Side-chain replacements in a nanobody against a bacterial response regulator

The starting design was a 118-residue nanobody (VHH), modelled against a helix and the adjoining loop and strand of a response regulator from Alphaproteobacteria. All structures and binding effects described here were computed, and confirming them would take experiments.

Target sequence: MGKSVLLIEDEPNIVEAISFILSRDGWSVATHSNGHDANQVIEDKSPDLVILDVMLPGKSGFDILRDLRSVGAKPDLPVLVLTARGQNKDRELAFELGASDFMSKPFSNGEVLATVRRLVAG

Starting nanobody: EVQLVESGGGLVQPGGSLTLSCAASGSDVSTAYMAWYRQAPGKKRELVAGINGSGKYPYADSVKGRFTISRDNAKNSVYLQMNSLRAEDTAVYYCAVTFIEDHGKKHWGQGTLVTVSS

In silico complex, binder last:
Amino acid sequence: MGKSVLLIEDEPNIVEAISFILSRDGWSVATHSNGHDANQVIEDKSPDLVILDVMLPGKSGFDILRDLRSVGAKPDLPVLVLTARGQNKDRELAFELGASDFMSKPFSNGEVLATVRRLVAG
Amino acid sequence: EVQLVESGGGLVQPGGSLTLSCAASGSDVSTAYMAWYRQAPGKKRELVAGINGSGKYPYADSVKGRFTISRDNAKNSVYLQMNSLRAEDTAVYYCAVTFIEDHGKKHWGQGTLVTVSS
């Protein structure tokens, strides 16, 4: 229906940057800053896309993704995994756990927009 | 338990093409992460291409544009189309599957040899 994104990220400067980029492109952006409650927030907000940082207080983004993709959860919800300087191992693990795509920090504005548009629009 | 059977390897000249197949039995792999790896003599096994239920591919840079992974869920199978083959593509190619419930546990095929040589 709408174009909503849930950003799960604890670094304020990254939250601000991504929120600014996506809001200017017409996205509704909600944010959450810890891993502990992340799966409940995903359920409550029912976003069209989740941007999920791996390194979060409480629960890692990989663990959040695993639980989200468990049988009967949200198999079709696009998830973009965001992490510091990606290693091939981290990219592969993200895809093994059901990520829709992977983006490493640092990222450009164009990279964020292109990836988000593609993941939601198809 | 899940079994993976690779096929399609062989001897091919540089510039040629091959299609590798990986048929899965014993479990439905339609939402699993399926991947092709390769191991050349004296090298570590490396990811070549992968596909998950969302349909995304972490292609190795060295094969991007030349290799394409695809999935046929009706046949419980994945494929690797290899075009413009080079001598450095010579390796044993392995199919692997990872189920999300088993997080990180890979199930491997026996491998199929691809030799690119004049």

Residues are numbered sequentially along each chain, not by an antibody scheme. The target helix presented an aromatic ring, Phe95, beside two acids, Glu92 and Glu96. Tyr33 of the binder's CDR1 loop lay against all three, while framework residues Tyr37 and Leu47 met Glu92. In CDR2, Asn52 hydrogen-bonded to the target backbone at Phe95 and Ala99, with Lys56 and Pro58 also touching Phe95. In CDR3, Thr98 rested on target Glu96, Ile100 and His103 reached target Leu97, and Lys106 formed salt bridges with both acids. Each variant was made from, and compared with, the best design so far, called the reference.

The first variant, Ile100Val with Lys106Arg, was far inferior by the score. Binder Ile100 had touched target Arg69 and Leu97, and Lys106 had paired with the two glutamates. Both replacements were chemically conservative, yet the variant could not be placed reliably on the target, so no new contacts could explain the result. The starting design remained the reference.

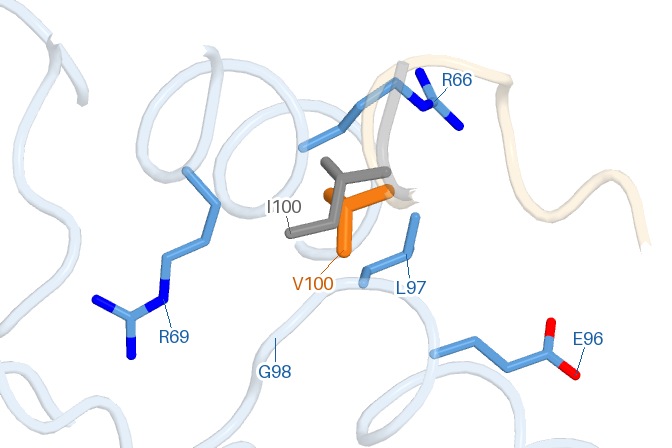
Ile100Val laid onto the earlier pose near target Arg69 and Leu97, with the old side chain in gray, the new one in orange and target residues in blue. Each close-up shows one of several predicted models, with close polar atoms joined by dashes; the description keeps to bonds found in a majority of the models.

Tyr57Thr with Pro58Leu was predicted to boost binding. Binder Leu58 kept proline's contacts with target Arg91 and Phe95 and added Glu92, while Thr57 grazed Phe95, where tyrosine had made no lasting contact. Elsewhere, binder Lys56 gained a salt bridge to target Asp101, and binder Lys106 lost its bridge to Glu92. Leucine's longer hydrophobic side chain may have covered the helix more fully, although the two replacements were not separated. Both were carried forward.

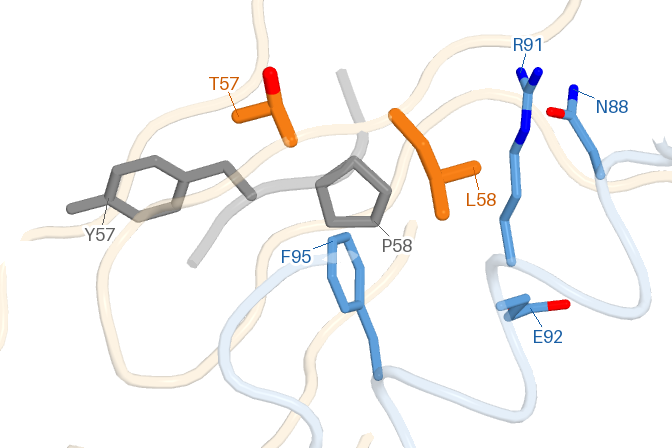
Pro58Leu and Tyr57Thr beside target Asn88, Arg91, Glu92 and Phe95.

Lys56Asn, made alone, was superior by the score. The lysine had formed a salt bridge with target Asp101, but its positive charge also sat close to target Arg118. Asparagine stayed against Asp101 and hydrogen-bonded to both Arg118 and the backbone of target Ser100. A neutral amide probably suited this patch of mixed charge because it exchanged repulsion for hydrogen bonds, even at the cost of a salt bridge. This variant became the reference.

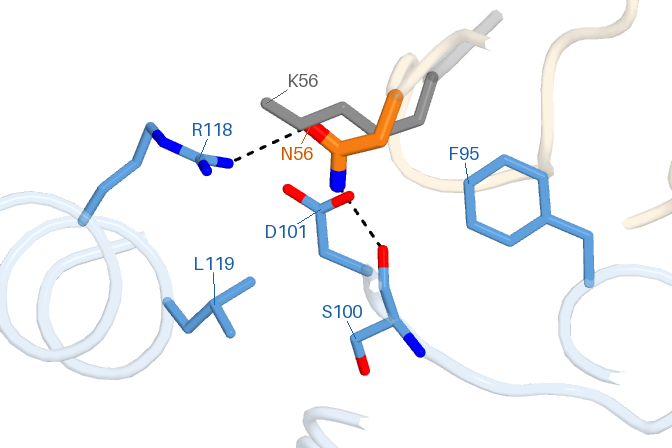
Lys56Asn with target Phe95, Ser100, Asp101 and Arg118.

Leu58Val was predicted to diminish binding sharply. In the current reference, binder Leu58 reached target Asn88, Arg91, Glu92, Phe95 and Phe102, but valine retained only Arg91 and Phe95. The nanobody shifted, and its Asn52 and Asn56 lost their hydrogen bonds to the target Ser100 backbone. Hydrophobicity alone was apparently insufficient, as the shorter side chain could not span the same surface.

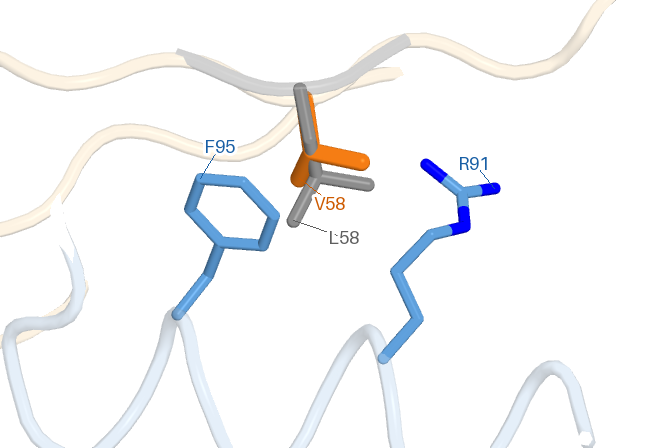
Leu58Val near target Arg91 and Phe95, with the old binder laid onto the new pose.

Leu58Arg was far inferior by the score. Arginine touched target Phe95 and made a salt bridge with Glu92, but the binder moved, and its Tyr33, Tyr37 and Leu47 lost contacts with that same glutamate. Together with the valine result, this suggested that the site favored leucine's size and nonpolar shape over a new charge pair.

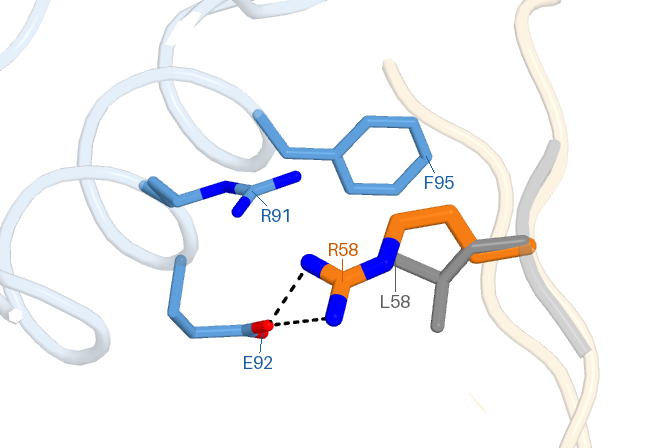
Leu58Arg near target Arg91, Glu92 and Phe95, with the old binder superimposed on the new pose.

The combination of Tyr33Arg, Asn52Leu and Lys106Arg was predicted to diminish binding greatly. Binder Arg33 gave up tyrosine's contacts with target Glu92 and Glu96 and bonded instead to the backbone of Phe95 and Ala99. Binder Leu52 lay against target Phe95, Asp101 and Phe102, but lacked the amide that had suited the Ala99 and Ser100 backbone. Binder Arg106 kept the Glu96 salt bridge. As the pose changed, binder Tyr37 switched its hydrogen bond from Glu92 to Glu96. No single replacement could be blamed for so broad a rearrangement.

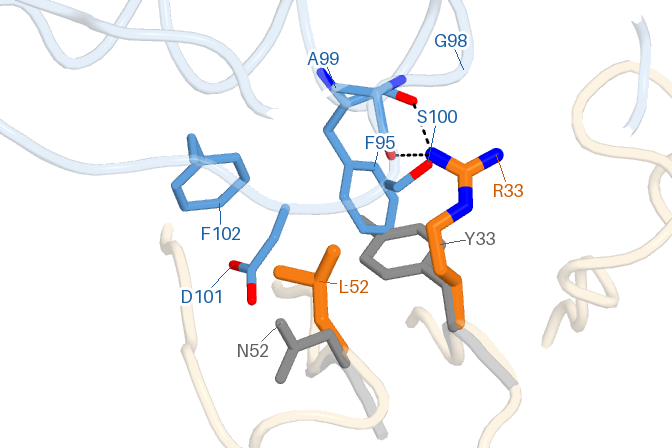
Asn52Leu and Tyr33Arg near target Phe95, Ala99, Ser100 and Asp101, with the old binder laid onto the new pose.

A variant carrying Asn56Lys, Tyr59Trp and Lys106Arg was inferior by the score. Binder Trp59 preserved the main-chain hydrogen bond to target Asn88, and Arg106 bridged to both target glutamates. Binder Lys56, however, lost asparagine's hydrogen bonds and returned a positive charge to the vicinity of target Arg118. Given the earlier single replacement at 56, that reversal was a likely contributor.

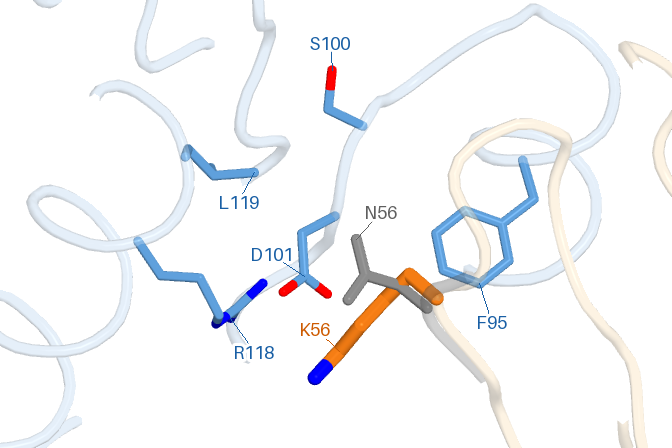
Asn56Lys among target Phe95, Ser100, Asp101 and Arg118.

Ala35His with Tyr59Asn was far inferior by the score. Binder Ala35 had only brushed target Glu92, and Tyr59 had bonded to target Asn88 through its backbone. The variant had no dependable pose. Histidine may have crowded a space suited to alanine, but an effect of losing the tyrosine ring could not be excluded.

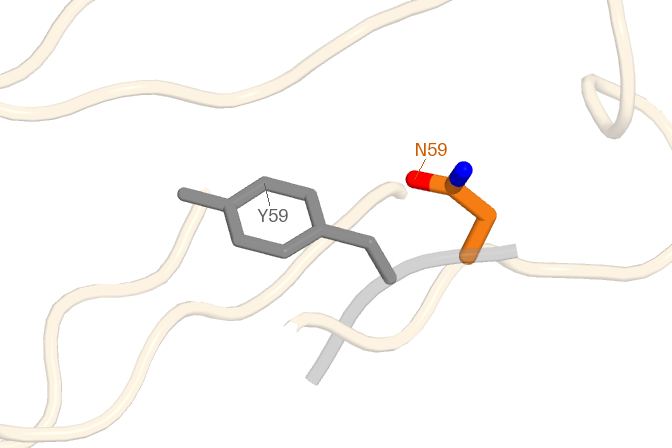
Tyr59Asn, with no target residue near enough to be drawn.

Ile100Trp left predicted binding essentially unchanged. Binder Ile100 touched target Gly98 in this reference, and tryptophan added Arg69, Pro75 and Leu97. The position evidently had room for a large ring, but the wider contact brought no advantage, and isoleucine was kept.

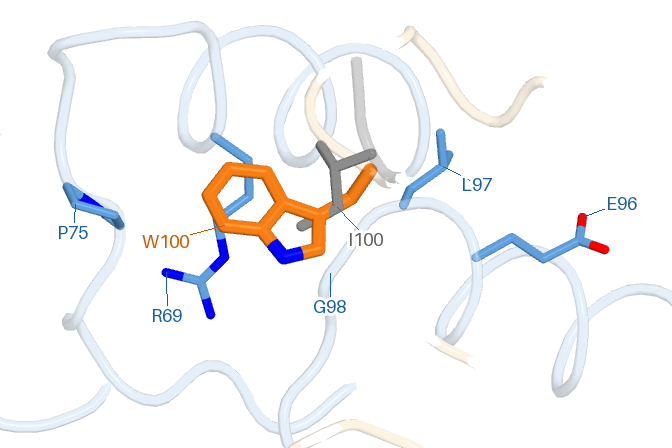
Ile100Trp with target Arg69, Pro75, Leu97 and Gly98.

Thr98Ala with His103Glu was predicted to diminish binding. Binder Thr98 had hydrogen-bonded to target Glu96, which alanine, lacking a hydroxyl, scarcely reached. Binder His103 had rested on target Arg66, whereas glutamate found no stable partner despite its complementary charge. The nanobody also shifted and lost its bonds to the target Ser100 backbone. Either replacement could have been responsible.

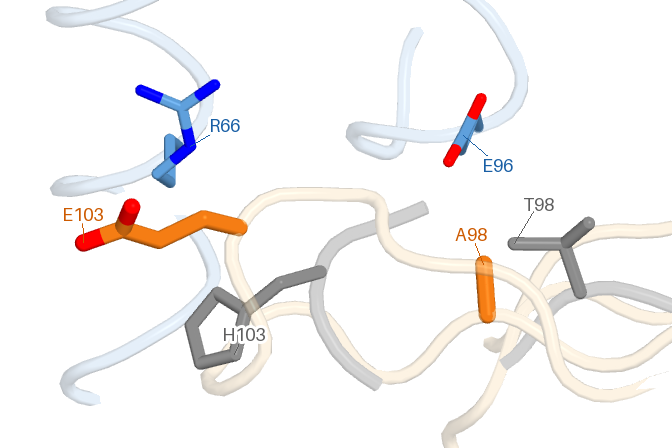
His103Glu and Thr98Ala with target Arg66 and Glu96.

Asn56Phe, Ile100Gly and Asp102Asn together were far inferior by the score, and their placement on the target was uncertain. Phenylalanine could not reproduce the side-chain hydrogen bonding of binder Asn56 to target Ser100 and Arg118, and glycine removed the side chain that had met target Gly98. Binder Asp102 had no persistent contact to lose, so the other two replacements were the likelier causes.

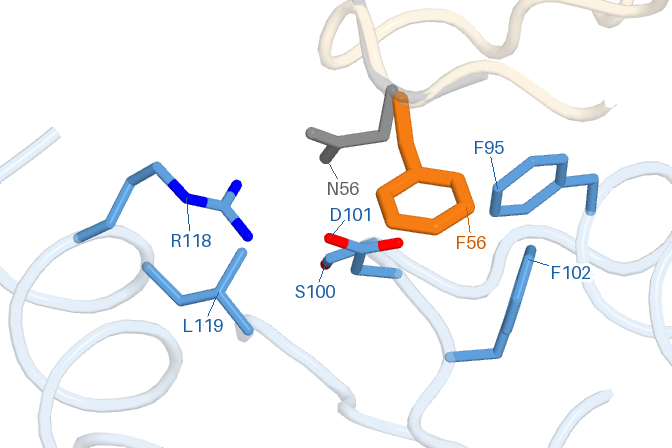
Asn56Phe laid onto the earlier pose near target Phe95, Ser100, Asp101 and Arg118.

Tyr33Phe, Asp102Ser and His103Val gave a variant about level with the reference by the score. Binder Phe33 still lay against target Phe95 and Glu96, but lost tyrosine's hydrogen bond and packing with Glu92. Binder Val103 traded histidine's contact with target Arg66 for Glu96 and Leu97, while binder Ser102 stayed unengaged. The pose shifted, breaking the bonds to the target Ser100 backbone. Gains and losses may have cancelled, and none of the replacements was retained.

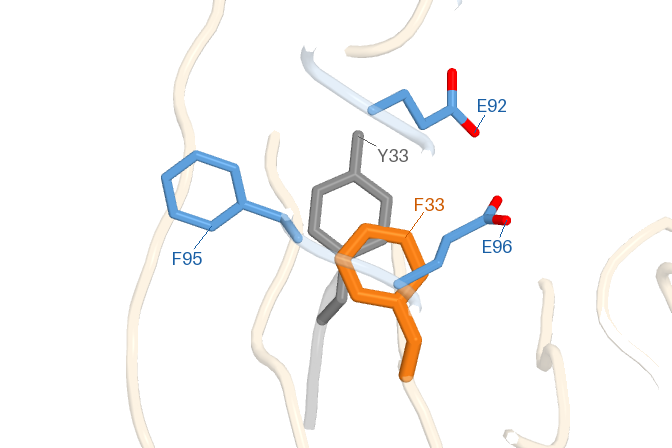
Tyr33Phe beside target Glu92, Phe95 and Glu96.

Thr57Leu was predicted to diminish binding. Threonine had lightly touched target Phe95 and Phe102, and leucine only skimmed Phe95, so the direct contacts explained little. However, binder Asn52 and Asn56 both lost their hydrogen bonds to target Ser100, and Asn56 left target Asp101. Position 57 may therefore have acted indirectly, by influencing how CDR2 sat.

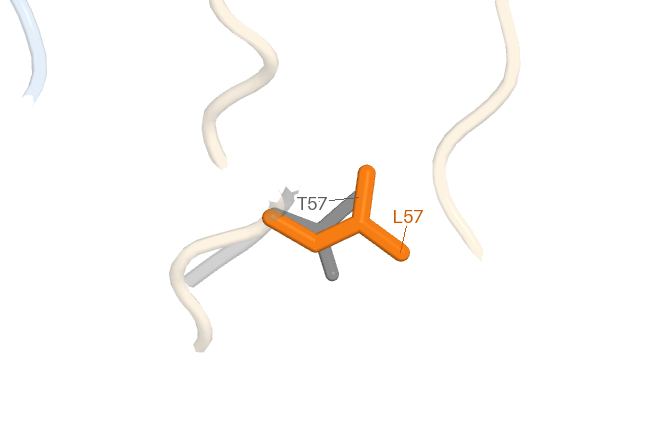
Thr57Leu with the old binder laid onto the new pose and no target residue close enough to show.

Combining Asn56Arg, Leu58Phe and Ile100Gly was predicted to diminish binding severely, and no trustworthy pose emerged. Judging from the old contacts, arginine could have brought positive charge back beside target Arg118, and a rigid ring may not have fitted leucine's place against target Phe95 and Phe102. Glycine also stripped a side chain from CDR3. These possibilities could not be told apart.

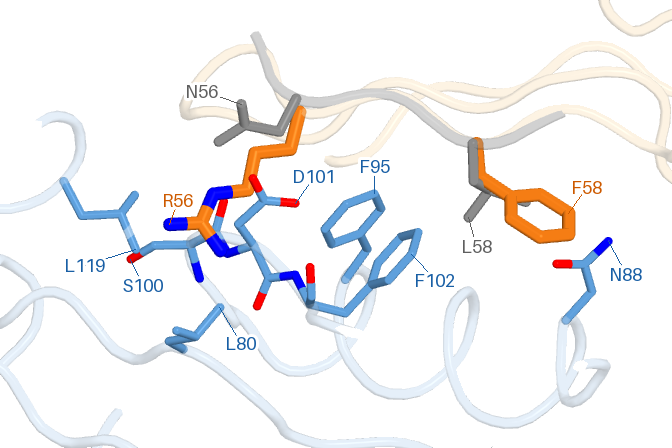
Leu58Phe and Asn56Arg laid onto the earlier pose near target Asn88, Phe95, Asp101 and Phe102.

Ser54Leu, Leu58Lys and Ile100Gln made a variant that was far inferior by the score and could not be positioned with confidence. Binder Ser54 had been in marginal contact with target Ser100, and binder Ile100 had met target Gly98, whereas Leu58 had been central to the interface. A penalty for lysine there would agree with the arginine result, though it was not isolated.

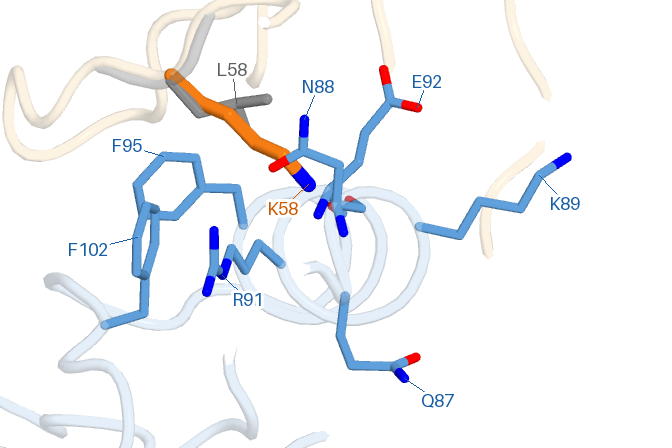
Leu58Lys overlaid on the earlier pose among target Asn88, Arg91, Glu92, Phe95 and Phe102.

With Ala35Tyr, Asn52Trp and Thr98Ile, binding was predicted to diminish greatly. Binder Asn52 had hydrogen-bonded to the target's loop backbone and Thr98 to target Glu96, while Ala35 had just reached target Glu92. All three replacements added bulk, and two removed hydrogen-bonding groups that had been in use. Crowding and lost bonds were plausible causes, but there was no reliable pose in which to check them.

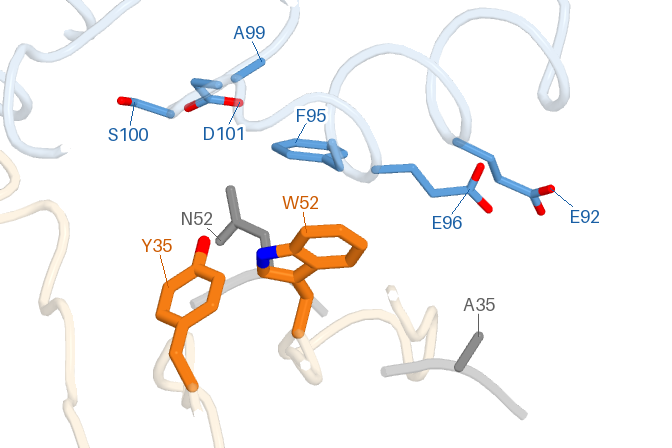
Asn52Trp and Ala35Tyr with target Glu92, Phe95, Glu96, Ala99 and Ser100.

The set Tyr33Phe, Ser54Met and Tyr59Trp was inferior by the score. Binder Met54 reached a different patch, target Arg69, Pro75 and Asp76, as the nanobody changed position. Binder Phe33 and Leu47 lost touch with target Glu92, and Trp59 only grazed target Arg91, without the backbone bond to Asn88. The new peripheral contacts seemingly did not repay the looser hold on the helix.

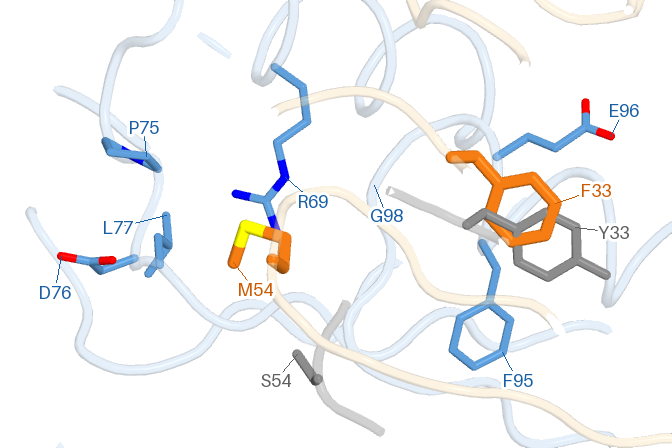
Tyr33Phe and Ser54Met with target Arg69, Pro75, Asp76, Phe95 and Glu96.

Ser54Gly, Asp102Ser and His103Val together were predicted to boost binding. Binder Val103 lay against target Glu96 and Leu97 instead of Arg66, and binder Ile100 moved from target Gly98 to join it on Leu97. Neither Gly54 nor Ser102 of the binder made a lasting contact. The same two CDR3 replacements had brought no net gain alongside Tyr33Phe, so keeping the tyrosine hydroxyl, introducing a flexible glycine, or both may have made the difference. All three replacements entered the reference.

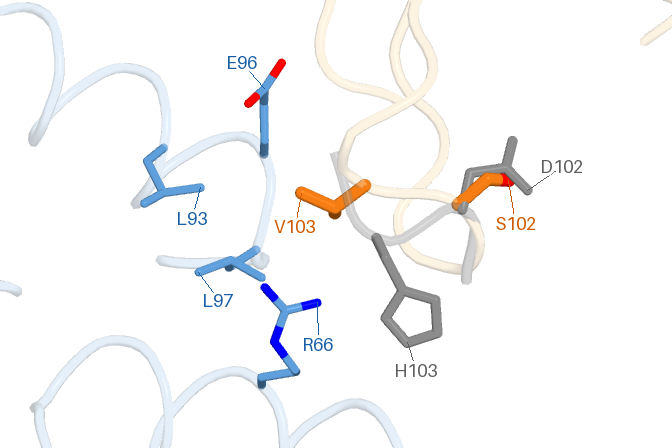
His103Val and Asp102Ser with target Arg66, Leu93, Glu96 and Leu97.

Tyr33Ile with Asn56His was far inferior by the score, leaving no well-defined pose. Binder Tyr33 had spanned target Glu92, Phe95 and Glu96, and Asn56 had bonded to target Ser100 and Arg118. Isoleucine offered neither ring nor hydroxyl, and histidine may have matched the amide's geometry poorly, but their separate effects were unknown. Neither was kept.

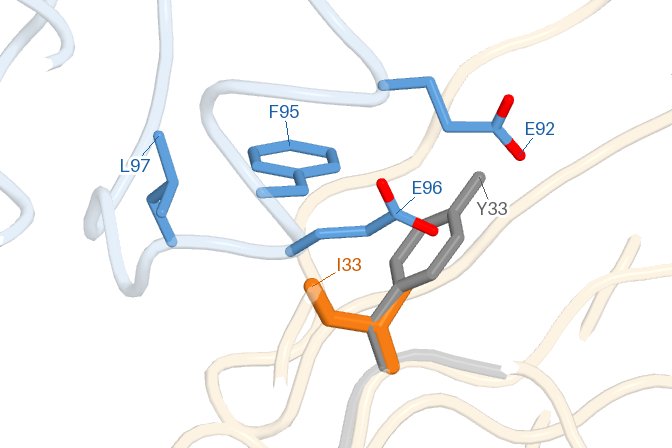
Tyr33Ile laid onto the earlier pose beside target Glu92, Phe95, Glu96 and Leu97.

The best design overall carried Ser54Gly, Lys56Asn, Tyr57Thr, Pro58Leu, Asp102Ser and His103Val. It was far superior to the start by the score, and its interface was predicted with confidence.

Final nanobody: EVQLVESGGGLVQPGGSLTLSCAASGSDVSTAYMAWYRQAPGKKRELVAGINGGGNTLYADSVKGRFTISRDNAKNSVYLQMNSLRAEDTAVYYCAVTFIESVGKKHWGQGTLVTVSS

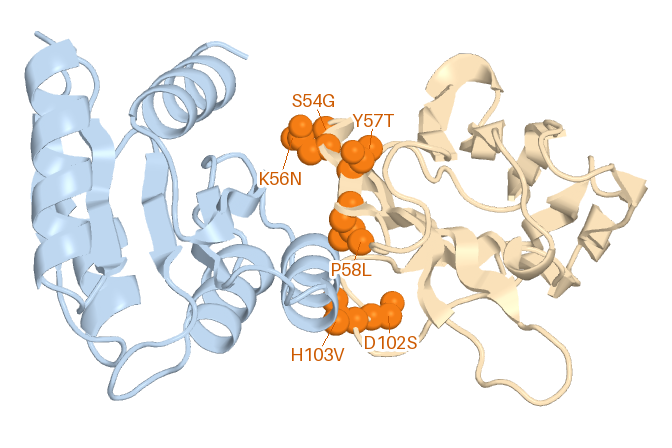
The whole final complex, with the target in pale blue, the binder in pale orange and the side chains that differ from the start as orange spheres.

Against this target, the predictions favored a binder that surrounded Phe95 while satisfying the polar groups around it. On the binder, that meant leucine at 58, where valine and arginine each fared far worse, and small neutral amides at 52 and 56 to meet the target's Ala99 and Ser100 backbone and Arg118. Binder Tyr33, Tyr37 and Leu47 held target Glu92, while the Thr98 hydroxyl and Lys106 charge served target Glu96. Nonpolar side chains at binder positions 100 and 103 covered target Leu97, with no benefit from extra bulk at 100.

The evidence was cleanest for Asn56, Thr57 and Leu58, each preferred in a single-replacement comparison. The predictions argued against positive charge at 56 or 58 and leucine at 57. Less directly, since these came in combinations, they disfavored bulky residues at 35, 52 and 54 and loss of the aromatic ring at 33. An added salt bridge or a wider contact did not by itself improve predicted binding, especially when the binder lost its hold on target Glu92 or the Ser100 backbone.